# Fitting a helical minibinder to an acetyltransferase

A tryptophan on a β-strand was the landmark of this site on the [ribosomal protein bS18]-alanine N-acetyltransferase from Armatimonadota. Together with two nearby isoleucines, its broad ring offered a nonpolar surface to an 83-residue minibinder.

Target sequence: MAGYQVEPMLESHMAAVMELERICNPAPWSESSFQAELSNHQATYLVATHNTTLVGFAGYWSIIDEAHVTNIAVHPNHRRNGVGRLLMERILEAAKTTDHTCSTLEVRAGNVAAITLYEKLGFVRCGLRKGYYPKDKEDAVVMWLYGLT

Starting binder sequence: QLVYTKEQFESLLDLVRWMHDNVDESEKEARRELEELIREFEELLRKGKESDAEFQRKAREILKKAKEFLGRYIPLFFKGPFQ

Predicted complex (target, then binder):
């Protein structure tokens, strides 16, 4: 992944994170909510940069020994370059080194590309949440990765 | 079964409190559920000794409720194109 790096999300990233959040999320979080999330000891967030430009981020909440993925975002112009996979590999690595035994996420049932990525990382489909996404009532597939140790 | 510690539940209570502080005031039902969870966590942590079977039983019940809450309400916070 030439020119791509992953590092912990810091306060200094916040302006760029907020810009990317607006691009990727129709109902973006406020800056104050993201800043609160950075001081949340149960949350872990990483950013991806390309030549110092922030192009993605991902994170999870720790629920005992489970890493519940809360967000993964990649700038549209960088999506075909493996940034999503890189971010997921790195948050799972972080979870493993901090004694998480599994991970879980929800993903749009129609997002075949993301589901395929998660399956290649070892997630398996475990359930469905009907009408989960409020705007279009799309179902979510619930996926779990076991044996993260 | 996992053996739960007070430290684990103190950490999880911190997350539940964070959620309560950050969910929009208009989300009345989510806020009410978070307030109930907070009370249950606080009672568990005040009364219990983690070596007790009763503590472990209550911890499992509270954790189940917290995870059910997350499954219903985490979309209020996070919906990117990868999810």

All structures and outcomes described here were computed, and none was measured. Each step made one substitution in the current lead, the best design up to that point, and was judged against it.

## The C-terminal tail

Step 1 changed Lys79 to Arg at the start of the binder's tail, where the lysine lay against the target's Tyr132 and Tyr133. The substitution was predicted to be neutral and was not kept. Arginine retained the Tyr133 contact and formed a backbone hydrogen bond to target Asn25, apparently an even trade between two long, positive side chains.

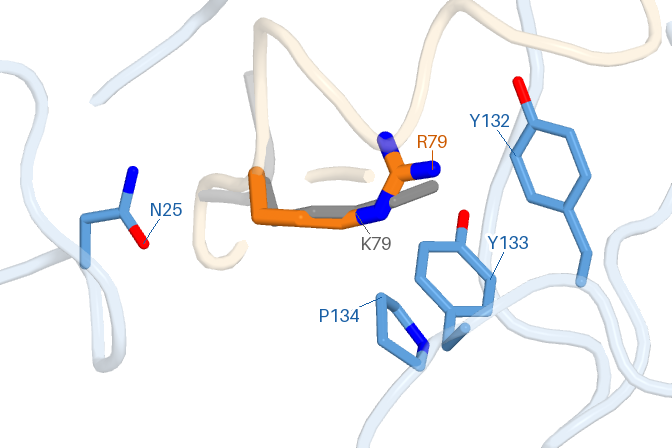
Lys79 to Arg, with the old side chain in gray, the new one in orange, and target residues Asn25, Tyr132, Tyr133 and Pro134 in blue. Dashes in these pictures mark polar contacts in a single prediction; the description keeps to bonds found in a majority of the models.

Step 2 took binder Pro81 to Asn. The proline touched the target's Cys24 and Arg79, and its backbone bonded to Asn111. Predicted binding was about the same, so proline stayed. Asparagine only grazed target Thr70, Asn71 and Ile72, but binder Phe82 took over the bond to Asn111, suggesting a tail able to rearrange.

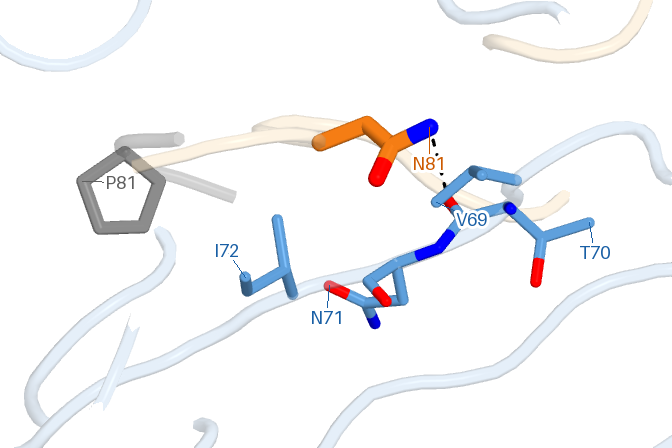
Pro81 to Asn near target Val69, Thr70, Asn71 and Ile72, with the old binder superimposed on the new pose.

## The edge of helix 1 and the tail

Step 3 changed Ser11 to Lys in the binder's first helix, where serine made a backbone hydrogen bond to Gln42 in a target loop. The modelled interaction got stronger, and this design became the current lead. Lysine itself hardly reached Gln42, but binder Asp14, one turn along, now hydrogen-bonded to it. The benefit may therefore have been indirect, arising from how the helix sat against the loop.

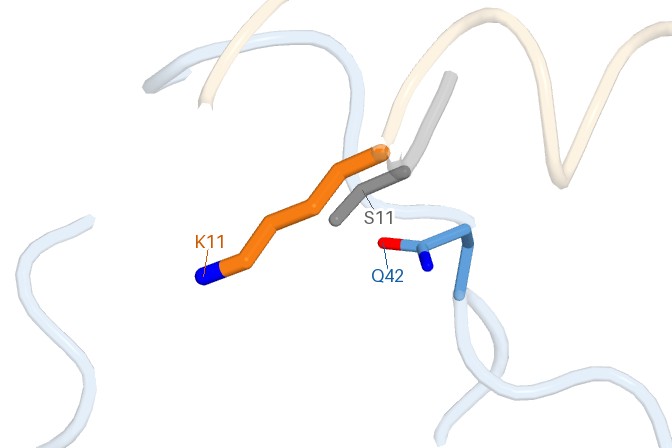
Ser11 to Lys beside target Gln42.

In step 4, the substitution was Phe82 to Ile in the tail. The ring rested on target Ile72, Ala73 and Val74, while the backbone bonded to Tyr118. The variant scored level with the current lead and was set aside. Isoleucine met target Cys24 and Ile72 and paired its backbone with that of Ile72, which plausibly offset the lost contacts.

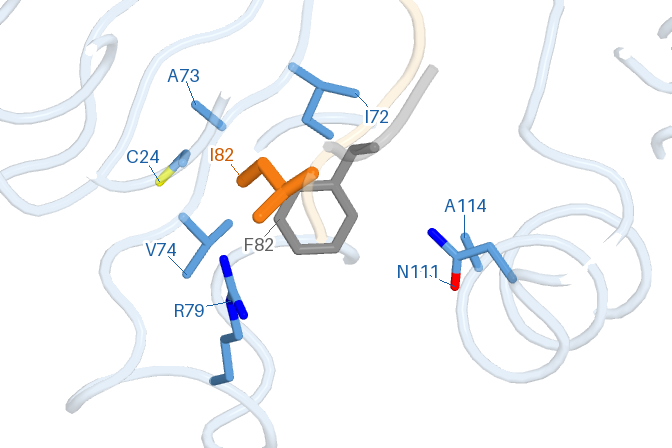
Phe82 to Ile among target residues including Cys24, Ile72, Ala73 and Val74.

Step 5 changed binder Lys79 to Ser. In the current lead, this lysine's only steady contact was a backbone hydrogen bond to target Asn25. Neither a gain nor a loss was predicted, and lysine remained. Serine merely brushed target Ala27, Trp29 and Pro134, so neither length nor charge seemed necessary here.

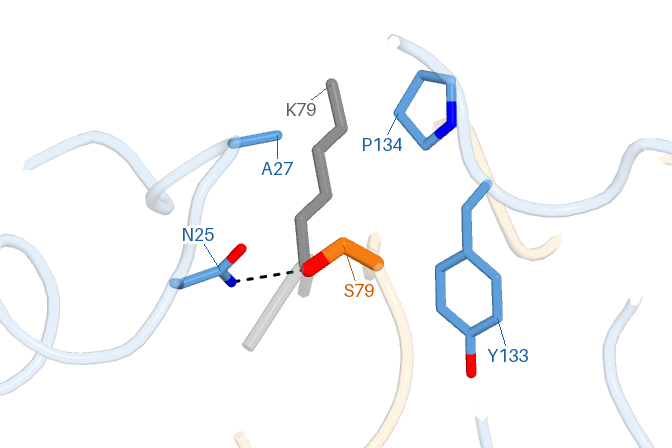
Lys79 to Ser near target Asn25, Ala27, Tyr133 and Pro134.

Step 6 took binder Lys11 to Met, replacing a residue in faint contact with target Gln42 by an uncharged one of similar shape. This was predicted to impair binding, and lysine was retained. Methionine settled against Gln42, but binder Asp14 lost its bond to that glutamine and binder Phe9 left target Ile64. Those losses probably outweighed the closer local fit.

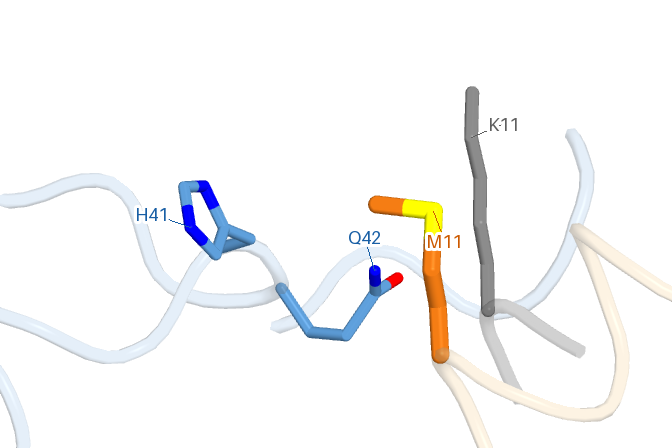
Lys11 to Met beside target His41 and Gln42.

## The two ends of the binder

Step 7 changed Leu2 to Tyr in the binder's N-terminal loop, where leucine had no consistent contact with the target. The result was a predicted gain, and Tyr2 joined Lys11 in the current lead. Tyrosine reached target Ile64, already surrounded by several binder side chains, and its larger ring probably helped to bury that nonpolar residue. Elsewhere, binder Lys67 regained contact with target Ile63, and binder Gly71 made a backbone hydrogen bond to target Tyr132.

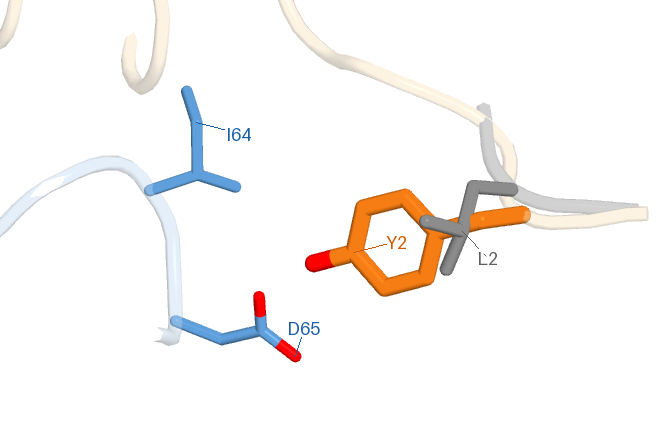
Leu2 to Tyr next to target Ile64 and Asp65.

Step 8 took Phe78 to Ile at the end of binder helix 3, where the ring leaned on the target's Trp29 and on Trp61, the landmark tryptophan. The change was predicted to be neutral and was not adopted. The binder shifted, and isoleucine touched target Thr70 instead. Binder Phe77 came against Trp61, so a neighbouring ring may have stood in for the missing one.

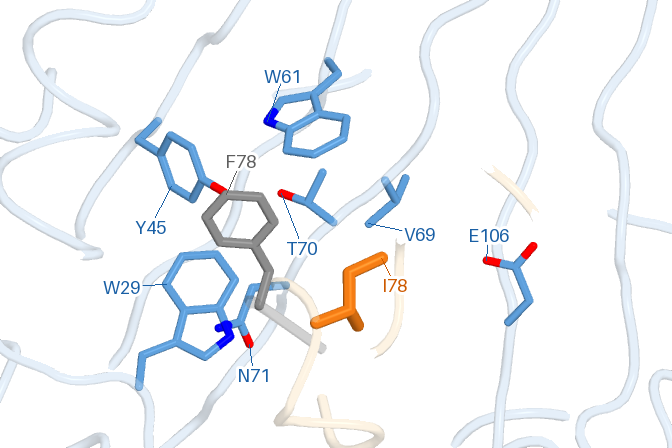
Phe78 to Ile among target residues including Trp29, Trp61, Thr70 and Asn71.

Step 9 changed binder Phe82 to Met, at a point when the phenylalanine only skimmed target Ile72. The modelled interaction held steady, and the current lead stood. Methionine made equally light contact with target Ile72 and Asn111, as might be expected of a loosely held tail.

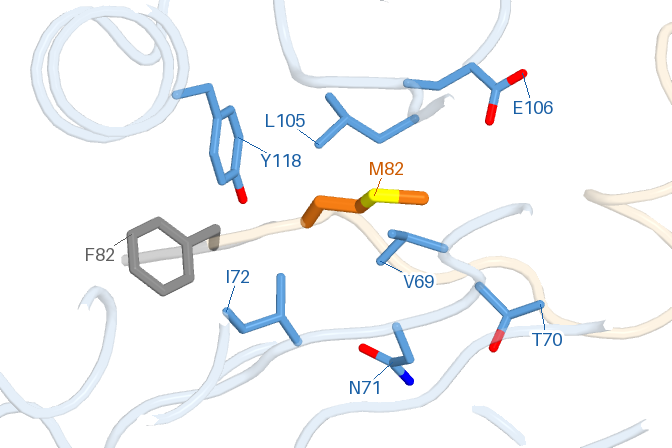
Phe82 to Met near target residues including Asn71, Ile72 and Tyr118.

## The helical face

Step 10 shortened Leu15 to Ala in binder helix 1, where leucine nestled against target Gln42 and Trp61. A large predicted loss followed, and leucine was kept. Alanine still touched both residues, but the binder had moved. Its Phe9 parted from target Ile64, its Asp14 lost the bond to Gln42, and its Trp18 lost a bond to the backbone of target Ala36. Leucine's bulk probably held the helix at a spacing that suited these neighbours.

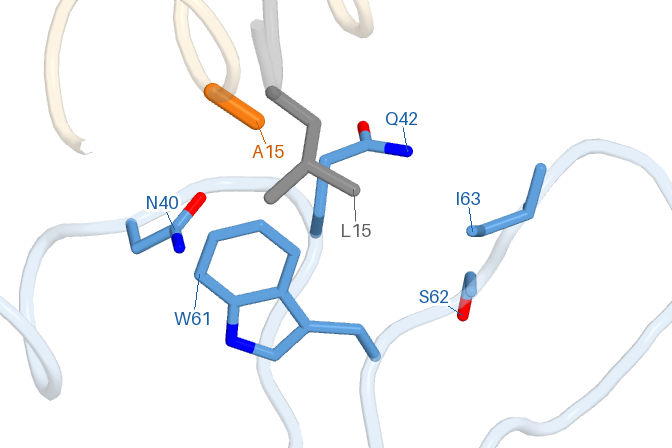
Leu15 to Ala with target Asn40, Gln42, Trp61, Ser62 and Ile63.

Step 11 changed binder Lys11 to His, again replacing the side chain that scarcely met target Gln42. The variant scored far below the current lead and was dropped. Histidine pressed against target His41 and Gln42, the binder shifted, and the same three contacts disappeared as in step 10, although others formed. Both methionine and histidine thus touched this loop more than lysine did and fared worse, suggesting that close packing here disturbed the seating of the helix.

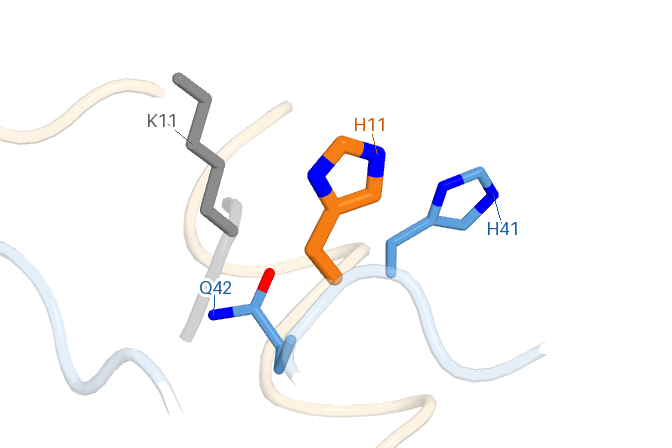
Lys11 to His beside target His41 and Gln42.

Step 12 took Lys67 to Arg in binder helix 3. Lysine lay along target Ile63 and formed a salt bridge with Glu66. The substitution was predicted to be deleterious and was not carried forward. Arginine preserved the salt bridge but not the Ile63 contact, and in the shifted complex binder Gly71 and Ile74 lost their respective contacts with target Tyr132 and Trp61. Charge alone seemed insufficient, perhaps because the broad guanidinium group fitted less well than lysine's slim tip.

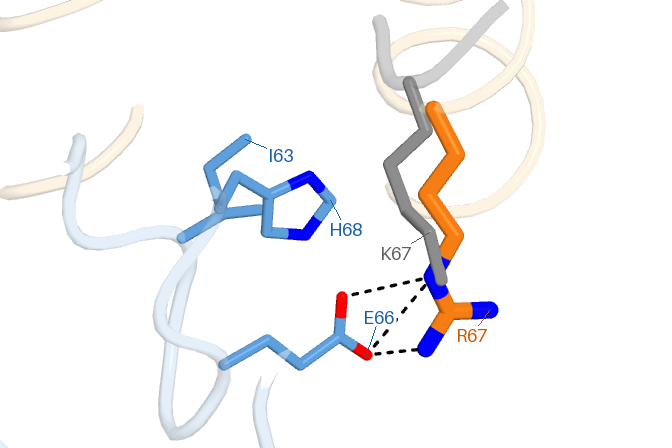
Lys67 to Arg with target Ile63, Glu66 and His68.

## Aromatic contacts and their neighbours

Step 13 changed binder Phe78 to Tyr, adding a hydroxyl to the ring that contacted target Trp29 and Trp61. Predicted binding was essentially unchanged, and phenylalanine stayed. With the binder repositioned, tyrosine touched target Asn25, Arg108 and Tyr133 and hydrogen-bonded to Arg108. A more polar set of partners appeared to compensate for the tryptophans.

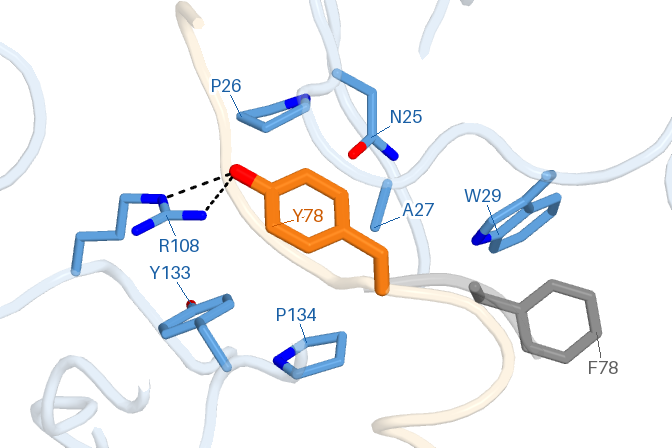
Phe78 to Tyr near target Asn25, Trp29, Arg108 and Tyr133, with the old binder superimposed on the new pose.

Step 14 made the same exchange in the tail, Phe82 to Tyr, where the old ring had only a glancing contact with target Ile72. It scored alongside the current lead and was not kept. Yet tyrosine contacted target Ile72, Ala73, Val74, Gly84 and Leu117 and made a backbone bond to Tyr118, while binder Lys79 gained a salt bridge with target Glu106. These contacts did not explain the lack of a predicted gain.

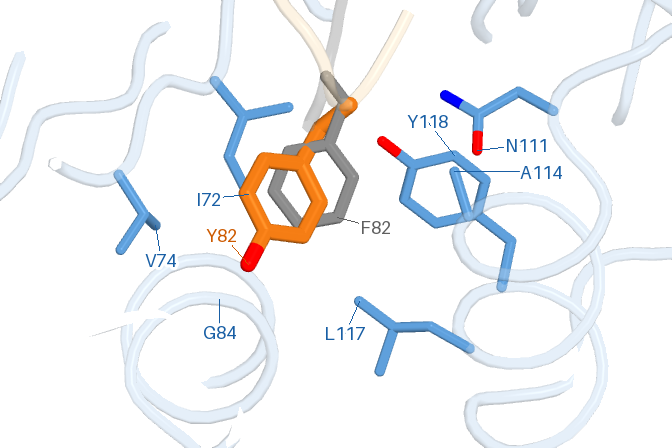
Phe82 to Tyr among target residues including Ile72, Val74, Gly84, Leu117 and Tyr118.

Step 15 changed Trp18 to Leu in binder helix 1. The tryptophan spread across target Ala36, Glu37, Asn40 and Trp61 and hydrogen-bonded to the Ala36 backbone. The substitution was predicted to be neutral, leaving tryptophan in place. In a shifted pose, leucine reached only Ala36 and Asn40, which may have been enough. The bond from binder Asp14 to target Gln42 also vanished, so its loss alone was unlikely to account for the earlier setbacks.

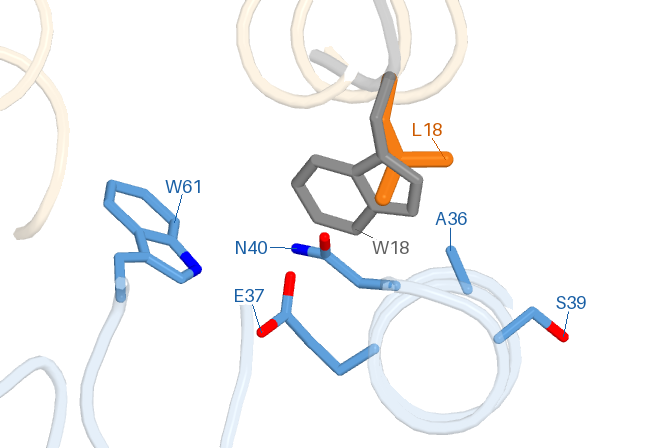
Trp18 to Leu with target Ala36, Glu37, Ser39, Asn40 and Trp61.

Step 16 took Gln83 to His at the binder's C-terminus, where glutamine just brushed target Cys24. The modelled interaction was about as strong as before, and glutamine remained. The binder moved, and histidine lay only lightly against target Ile72 and Arg108. Neither side chain seemed engaged enough to matter.

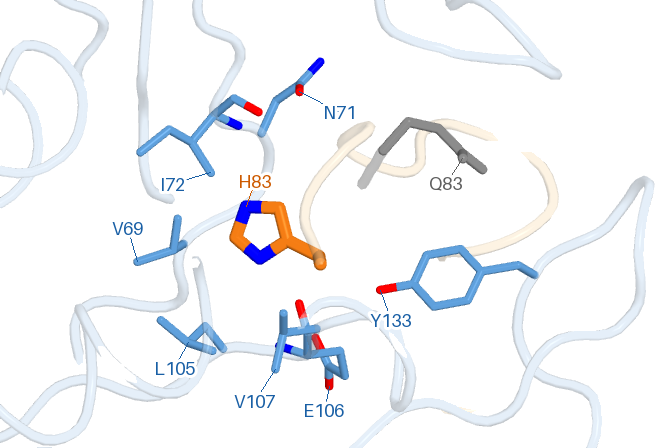
Gln83 to His near target Asn71, Ile72, Glu106 and Tyr133, with the old binder superimposed on the new pose.

Step 17 enlarged binder Leu15 to Phe at its contact with target Gln42 and Trp61. The modelled interaction got weaker, and leucine was retained. The ring kept both partners and added target Asn40, but the binder shifted. Its Asp14 lost the bond to Gln42, and its Trp18 let go of Trp61 and lost the bond to Ala36. Since both a smaller and a larger residue brought predicted losses, this position appeared to select for size and shape.

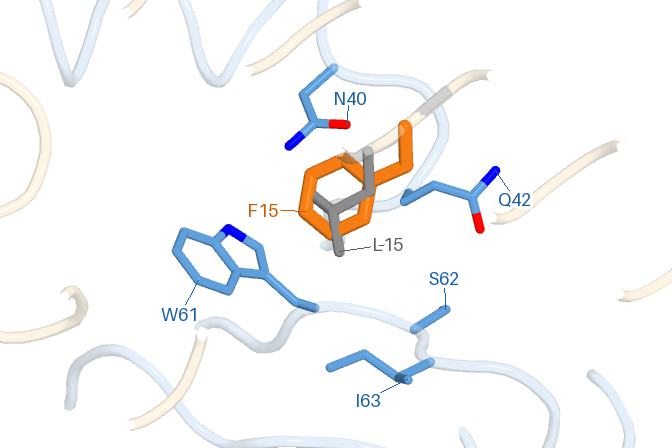
Leu15 to Phe with target Asn40, Gln42, Trp61, Ser62 and Ile63.

## The whole interface

The best design was the one from step 7, which carried Ser11 to Lys and Leu2 to Tyr. It scored above the starting binder, and its interface was predicted with confidence.

Final binder sequence: QYVYTKEQFEKLLDLVRWMHDNVDESEKEARRELEELIREFEELLRKGKESDAEFQRKAREILKKAKEFLGRYIPLFFKGPFQ

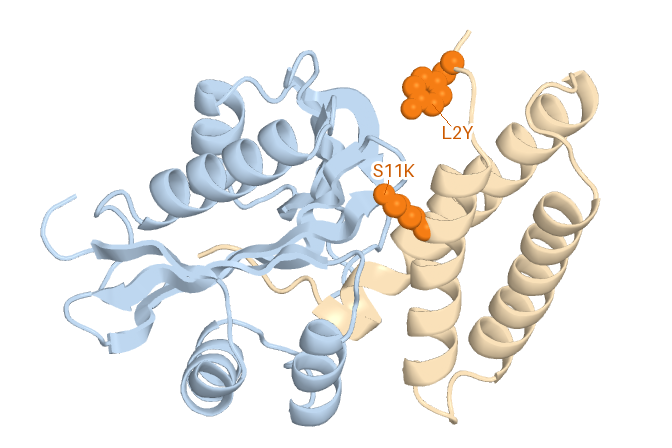
The final complex, with the target in pale blue, the binder in pale orange, and the substituted side chains Tyr2 and Lys11 as orange spheres.

The predictions favored a binder that covered the target's nonpolar stretch of Trp61, Ile63 and Ile64. Binder Leu15, Trp18, Met19, Leu70, Ile74 and Phe78 gathered around the tryptophan, while Tyr2, Tyr4, Gln8, Phe9, Leu12 and Leu63 enclosed Ile64, although many of these positions were never varied. Among the binder residues tested, the preferences were tyrosine at position 2 to reach target Ile64, a medium-sized leucine at 15, and lysine at 67 to combine packing on target Ile63 with a salt bridge to Glu66. Position 11 did best with a flexible lysine that stayed largely clear of the target's Gln42 loop.

The changes to avoid, by these predictions, were shrinking or enlarging Leu15, placing methionine or especially histidine at position 11, and treating arginine as equivalent to Lys67. Binder positions 18 and 78 tolerated the other bulky side chains tried, and no substitution in the tail brought a predicted gain, even when it added contacts.